A binder for this bacterial DUF6314 domain-containing protein faces a mixed chemical problem: it must cover aromatic and aliphatic side chains on a set of strands while accommodating the polar and charged groups among them. All structures here are computed, so every effect on binding is a prediction, not a measurement.

Target sequence: MAEIEALIQRLWRQLPQIGAFAFTASNAEGSATDWCGSGEGEVVVTDHQGGWLFAEQGRYTTPHGRVLAMHNRFWWQRGEQGIRLSHLRYEQPVVLFELLPQADGCWLTAEPHLCGQDHYSAELTPSGDGFLLGWQITGPRKNERLSYRYQE

Starting 91-residue minibinder: MRRIYATEEYVDYSSGEIADRIVEVMEEYGVDAEELRAEIEEAVAEVVEFLENFPPLFYRAIYELEDGTGRFELEYDPETKRFRIEIFKLQ

Predicted starting complex, target first:
């Protein structure tokens, strides 16, 4: 209760401090592709309707060495029991899931987001100058992991 | 760079059809894009595979041609499995 609220407040205060990201992508048995690549870039965090909008701009290096520019917008909001993460495209947010704080200080997806037949979930691990956000994507043809590091 | 083309609505194109459209548009605007066709086809195939693999996490990707004469941008809508295409040319 009071400890859970302290965890929420600590992460909430850290979110607007983030300025950069990096990630690696990997796959495992059951994946129909061999997407093992990496990306990195900058994050500009602004207030958006009482939450934090992560405007991400970066580059992704494909397994074949091709470099793609990428833009993403994620919206972090206070949820009822944790912190809700949405992806912003165009005009409407797509709610992904709520992350719930655990006793050990990590955060887990409450209910995975379903996109078609694929399930998206994540684990967030706080650190002193940022946090790790590990994505798991599973489905009939997918078994993918994206390991993000967000840093101040 | 100057935008020389944008789809009016999301289109149900294969990666090959997207590449053909990019070459066609760039040729219309004076770029010798047939000489670049292999690069364009390979890049489009990788972008399409990337965008189809990671929705909803990644919805848009941009590729700049190696010689700097242009670039293209694809957006993917996982609900309809369709794309938007934007093509840019060096001024």

The binder meets the site mainly through its second helix, the following loop and its second strand. Each design is compared with the parent sequence, meaning the best so far. Target residues are labelled as such; all others are the binder's.

We begin with N53->R in the helix, where asparagine rests against target W35 and makes a backbone hydrogen bond with target K142. The mutation is predicted to strengthen binding and is carried forward. Arginine keeps that bond, reaches target T33 and forms a salt bridge with target E144, so its length and charge probably both help.

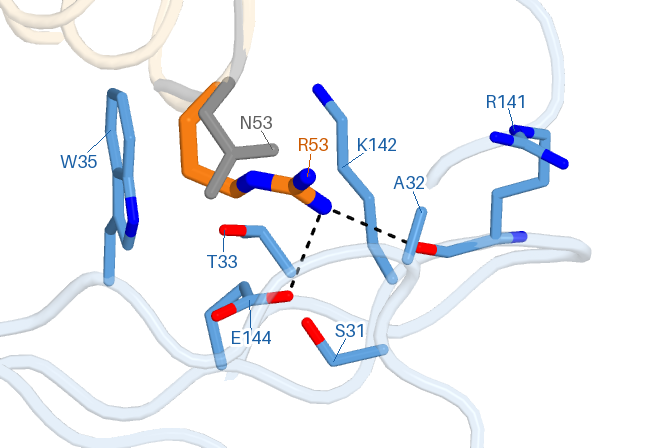
N53->R, with the old side chain gray, the new one orange and target residues blue, including T33, W35, K142 and E144. Each close-up shows one of several predicted models, with close polar atoms joined by dashes; the discussion ignores those that don't recur across predictions.

Next door, E52->V replaces a glutamate that also has a backbone hydrogen bond with target K142. Predicted binding is essentially unchanged, and E52 stays. Valine only grazes that lysine, suggesting that this position contributes little.

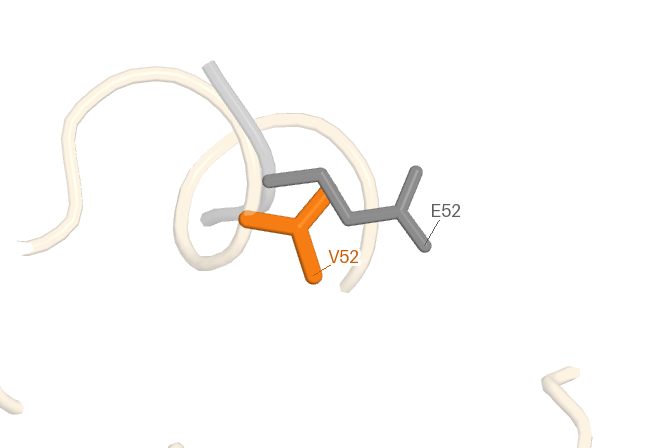
E52->V, with no target residue near enough to draw.

In the third strand, Y76->F removes the hydroxyl from a residue with a backbone hydrogen bond to target R89. The prediction hardly moves, so Y76 remains. Phenylalanine preserves the bond, which apparently has no need of the hydroxyl.

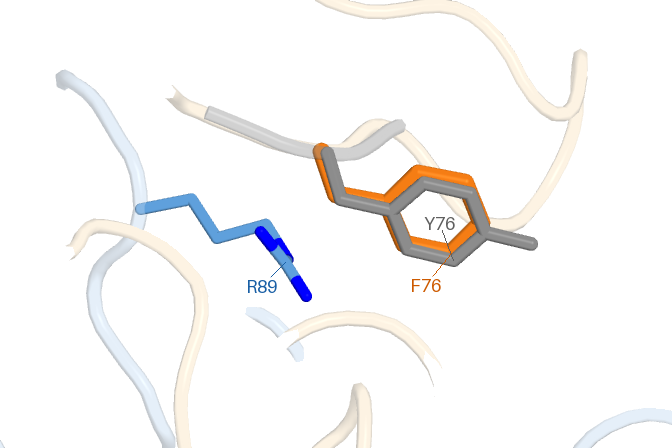
Y76->F beside target R89.

L57->P alters a loop leucine that nestles among target F74, Y120 and W135, with backbone hydrogen bonds to target N72 and H87. This is predicted to weaken binding greatly. Proline picks up target L146 but loses target Y120 and the bond to target H87, plausibly because it lacks an amide hydrogen and constrains the backbone.

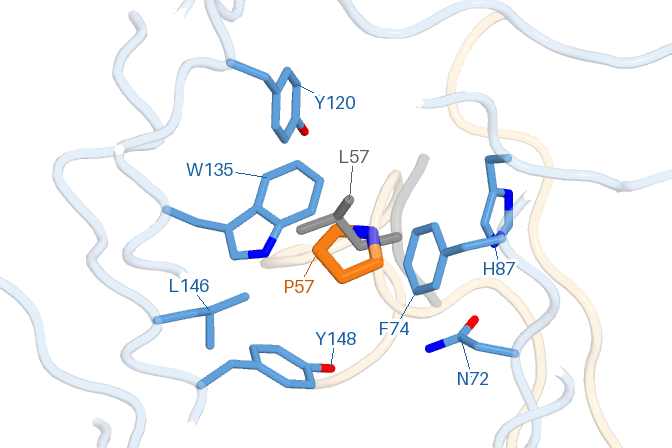
L57->P among target N72, F74, H87, Y120 and W135.

E42->D + A43->W changes helix residues that both meet target R66, the glutamate through a salt bridge and the alanine through packing. Together they are predicted to weaken binding sharply. Tryptophan contacts target R66 and L68, but the salt bridge disappears and Y63 lets go of target R66. Shorter reach, added bulk or both could be responsible.

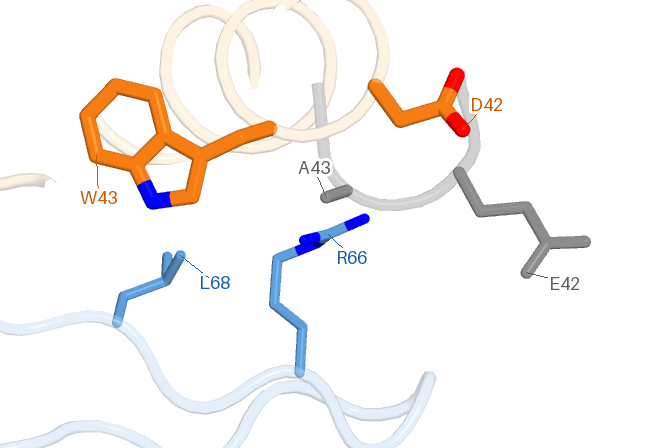
E42->D + A43->W near target R66 and L68.

L57->M offers a flexible, unbranched chain where leucine touches target F74, Y120 and W135. Binding is predicted to weaken. Methionine lies against target W135, L146 and Y148, giving up the other rings and the bond to target H87. Hydrophobicity alone seems insufficient here.

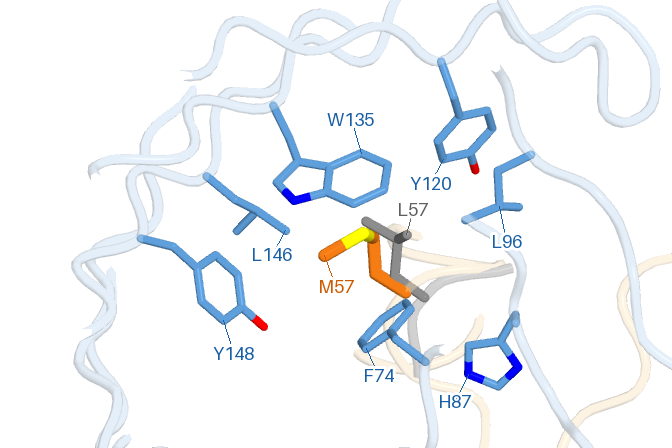
L57->M among target F74, Y120, W135, L146 and Y148.

E46->D + E79->D shortens two acids. E46, in the helix, touches target W35, hydrogen-bonds to target T62 and pairs with target R66; loop residue E79 has no steady partner. The design is predicted to strengthen binding and becomes the parent sequence. D46 keeps those interactions and adds a hydrogen bond to target H64, while D79 remains unengaged. The new bond is a plausible explanation, but neither mutation is tested alone.

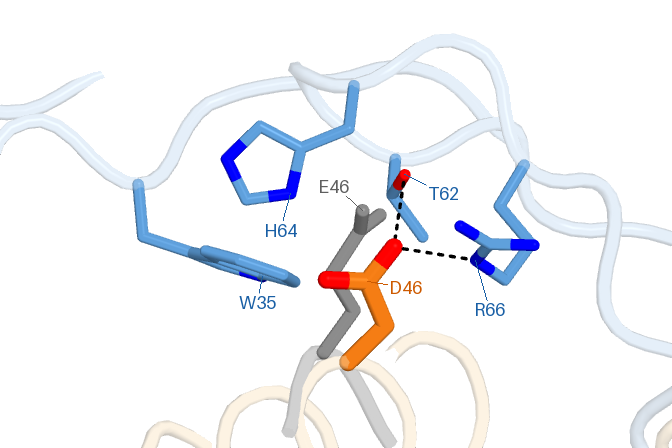
E46->D with target W35, T62, H64 and R66.

L57->A trims the side chain lying against target F74, Y120 and W135, and is predicted to weaken binding. Of those rings, alanine reaches only the tryptophan, and the bond to target H87 goes too. A methyl group probably leaves the pocket underfilled.

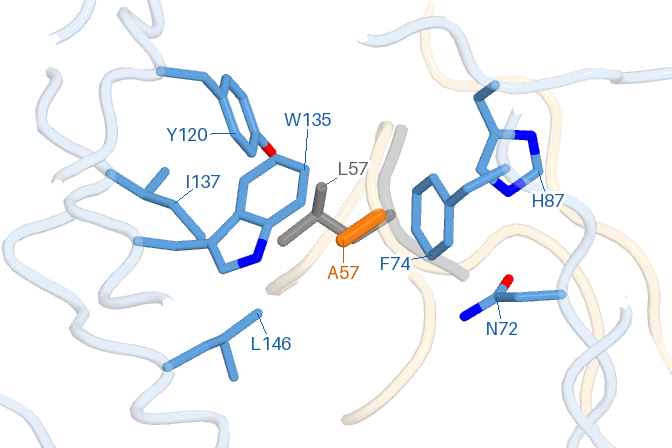
L57->A among target N72, F74, H87, Y120 and W135.

D46->E + L57->G lengthens the acid bonded to target T62, H64 and R66 and removes the leucine from its aromatic pocket. The predicted weakening is large. Glutamate loses target H64, glycine only brushes the surface, and neighboring P56 loses its backbone bond to target H87. An empty pocket and a looser loop are likely costs, though the two mutations' shares cannot be separated.

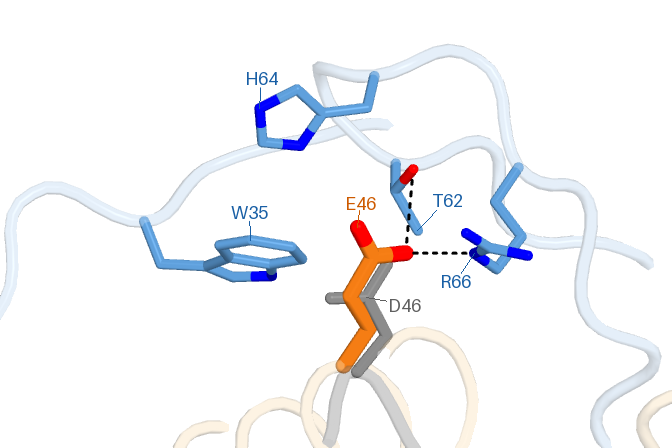
D46->E beside target W35, T62, H64 and R66.

Earlier in the loop, F54->T replaces a ring spanning target W35, I137, E144 and L146. This mutation is predicted to weaken binding. Threonine retains only target W35 and appears too small and polar to cover this largely hydrophobic patch.

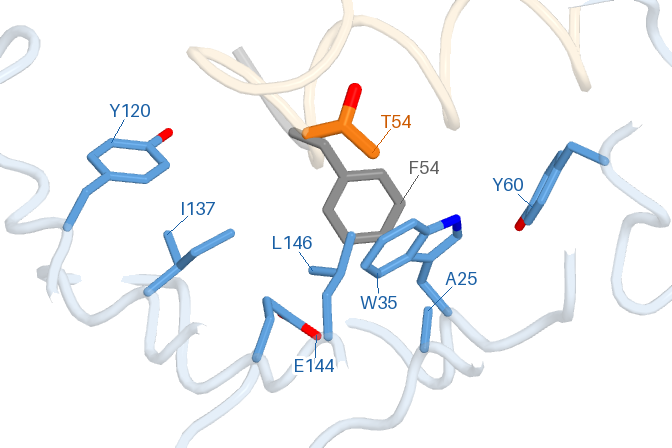
F54->T with target W35, I137, E144 and L146.

Y63->F changes a second-strand tyrosine lying against target R66 and L68. Weaker binding is predicted. Phenylalanine leaves the arginine and scarcely meets the leucine. The hydroxyl may help seat the ring, although it has no steady hydrogen bond to the target in the parent sequence.

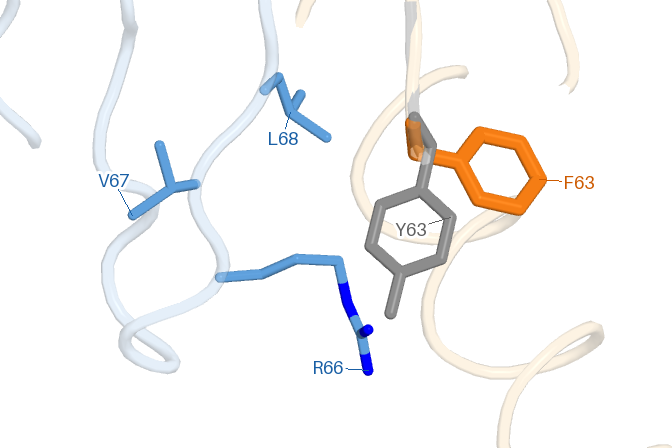
Y63->F alongside target R66, V67 and L68.

P56->F enlarges a loop residue that touches target H113, C115 and Y120 and has a backbone hydrogen bond to target H87. It is predicted to weaken binding. The ring adds packing against target H87 and L96, but the backbone bond switches to target N72, and L57 loses target H87 and Y120. The extra bulk seems to unseat its neighbor.

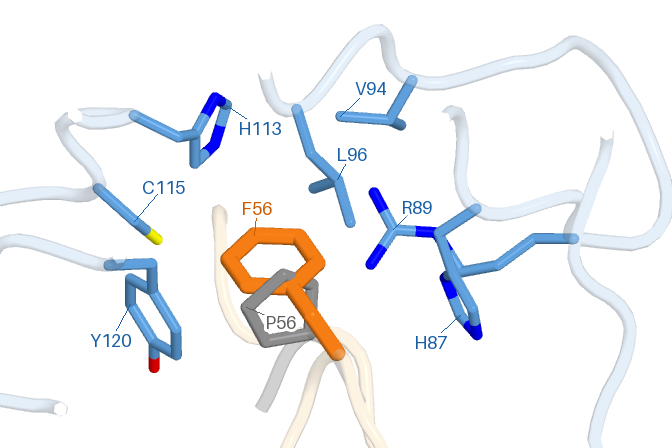
P56->F among target H87, L96, H113, C115 and Y120.

Back on the helix, F50->Q puts an amide where a ring contacts target Y60 and L68. Binding is predicted to weaken substantially. Glutamine hydrogen-bonds to target W35 and Y60 but loses target L68; those bonds probably cannot repay the cost of desolvating an amide and surrendering nonpolar packing.

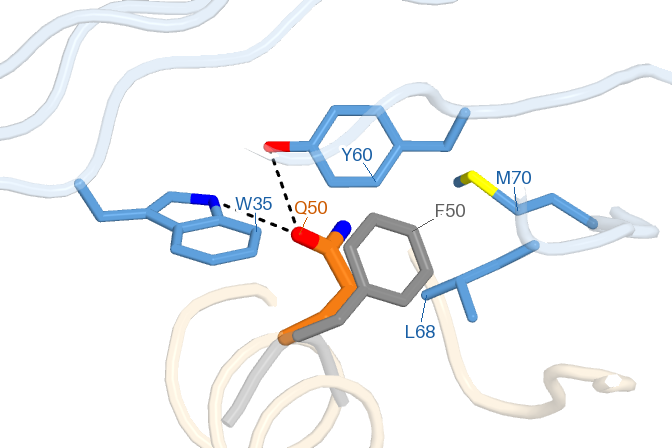
F50->Q with target W35, Y60, L68 and M70.

A43->E places an acid where alanine sits against target R66. The change is predicted to weaken binding severely. Glutamate does form a salt bridge with that arginine, but D46 loses its hold on target W35 and T62, suggesting that the longer side chain disrupts the existing polar network.

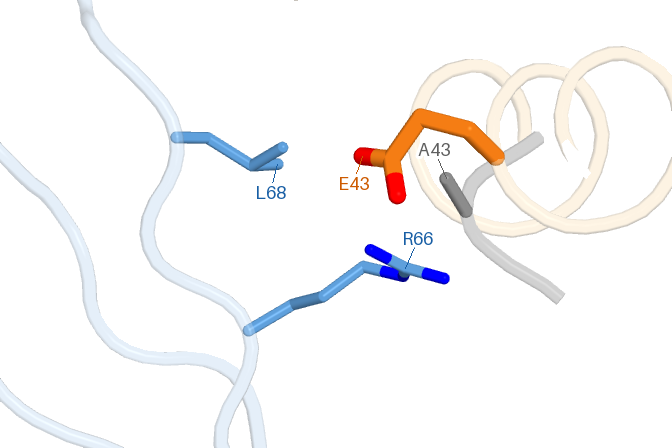
A43->E near target R66 and L68.

L57->W + F58->L redistributes bulk in the loop, where L57 meets target F74, Y120 and W135, and F58 meets target F23, M70 and L146. The pair is predicted to weaken binding greatly. Tryptophan makes broad contact but forfeits the backbone bonds to target N72 and H87, while L58 loses target F23 and L146. Either loss could matter.

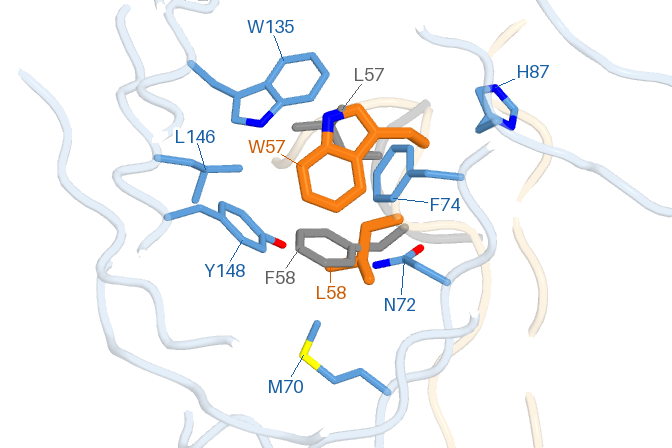
L57->W + F58->L among target M70, N72, F74, H87, W135 and L146.

P56->A removes the proline ring that rests on target H113, C115 and Y120. This is predicted to strengthen binding, and A56 joins the parent sequence. Alanine gives up target H113 but keeps the backbone bond to target H87 and adds one to target Y120, while P55 settles against target C115. A small, less constrained residue may let the loop fit better without dislodging L57.

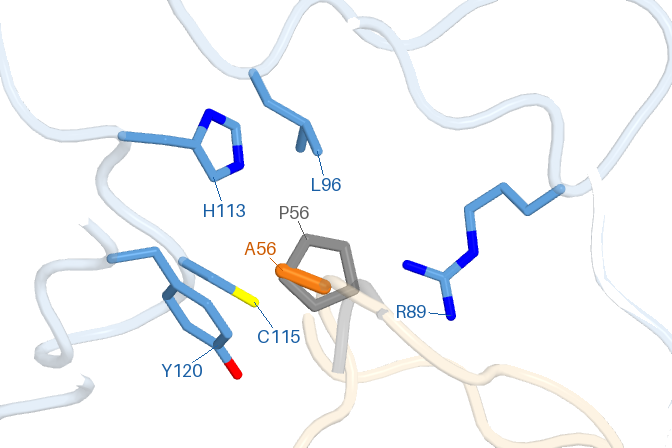
P56->A beside target H113, C115 and Y120.

P78->Q changes a proline in another loop, in contact with target R89 and C115. Predicted binding stays about level, and P78 is retained. Glutamine keeps target C115, while both it and Y59 lose an interaction with target R89, which seems to cost little.

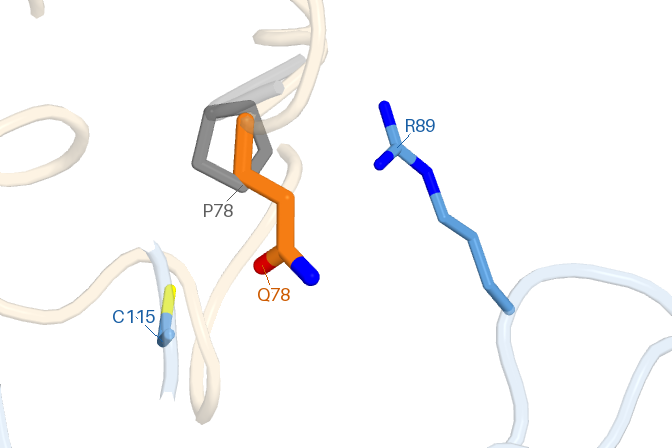
P78->Q with target R89 and C115.

A43->W, now on its own, replaces the methyl group against target R66 with an indole. It is predicted to weaken binding. Tryptophan merely skims target R66 and L68, and D46 loses its hydrogen bond to target T62. Glutamate at this position broke the same bond, so crowding is a reasonable inference for both.

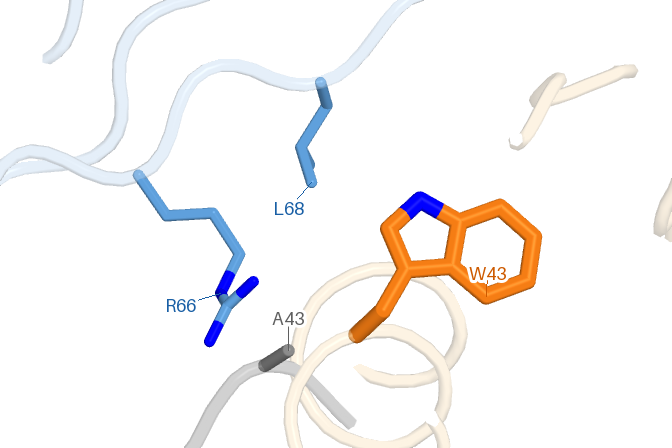
A43->W near target R66 and L68.

The best design overall carries E46->D + N53->R + P56->A + E79->D. Its interface is modelled with confidence, and the mutations together are predicted to strengthen binding greatly over the start.

Final sequence: MRRIYATEEYVDYSSGEIADRIVEVMEEYGVDAEELRAEIEEAVADVVEFLERFPALFYRAIYELEDGTGRFELEYDPDTKRFRIEIFKLQ

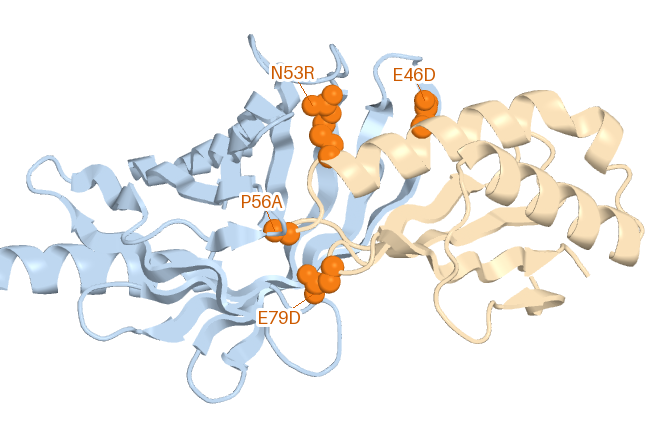
The final complex, with the target pale blue, the binder pale orange and side chains that differ from the start as orange spheres.

For this target, the predictions favor a hydrophobic center with closely matched shapes: phenylalanine at binder positions 50 and 54, probably also at 58, and leucine at 57 against target F74, Y120 and W135. Every design that replaces this leucine loses its backbone bond to target H87 and is predicted to bind more weakly. Beside it, position 56 does best with a small alanine.

Around that center, they favor arginine at 53 opposite target E144, tyrosine at 63, and acids at 42 and 46 facing target R66, with alanine at 43 leaving them room. Aspartate at 46 also reaches target H64, though its benefit is not isolated. Positions 52, 76 and 78 tolerate the substitutions tried. The things to avoid are bulk at 43 or 56, polar replacements for the rings at 50 and 54, and new contacts bought at the expense of the loop's backbone hydrogen bonds.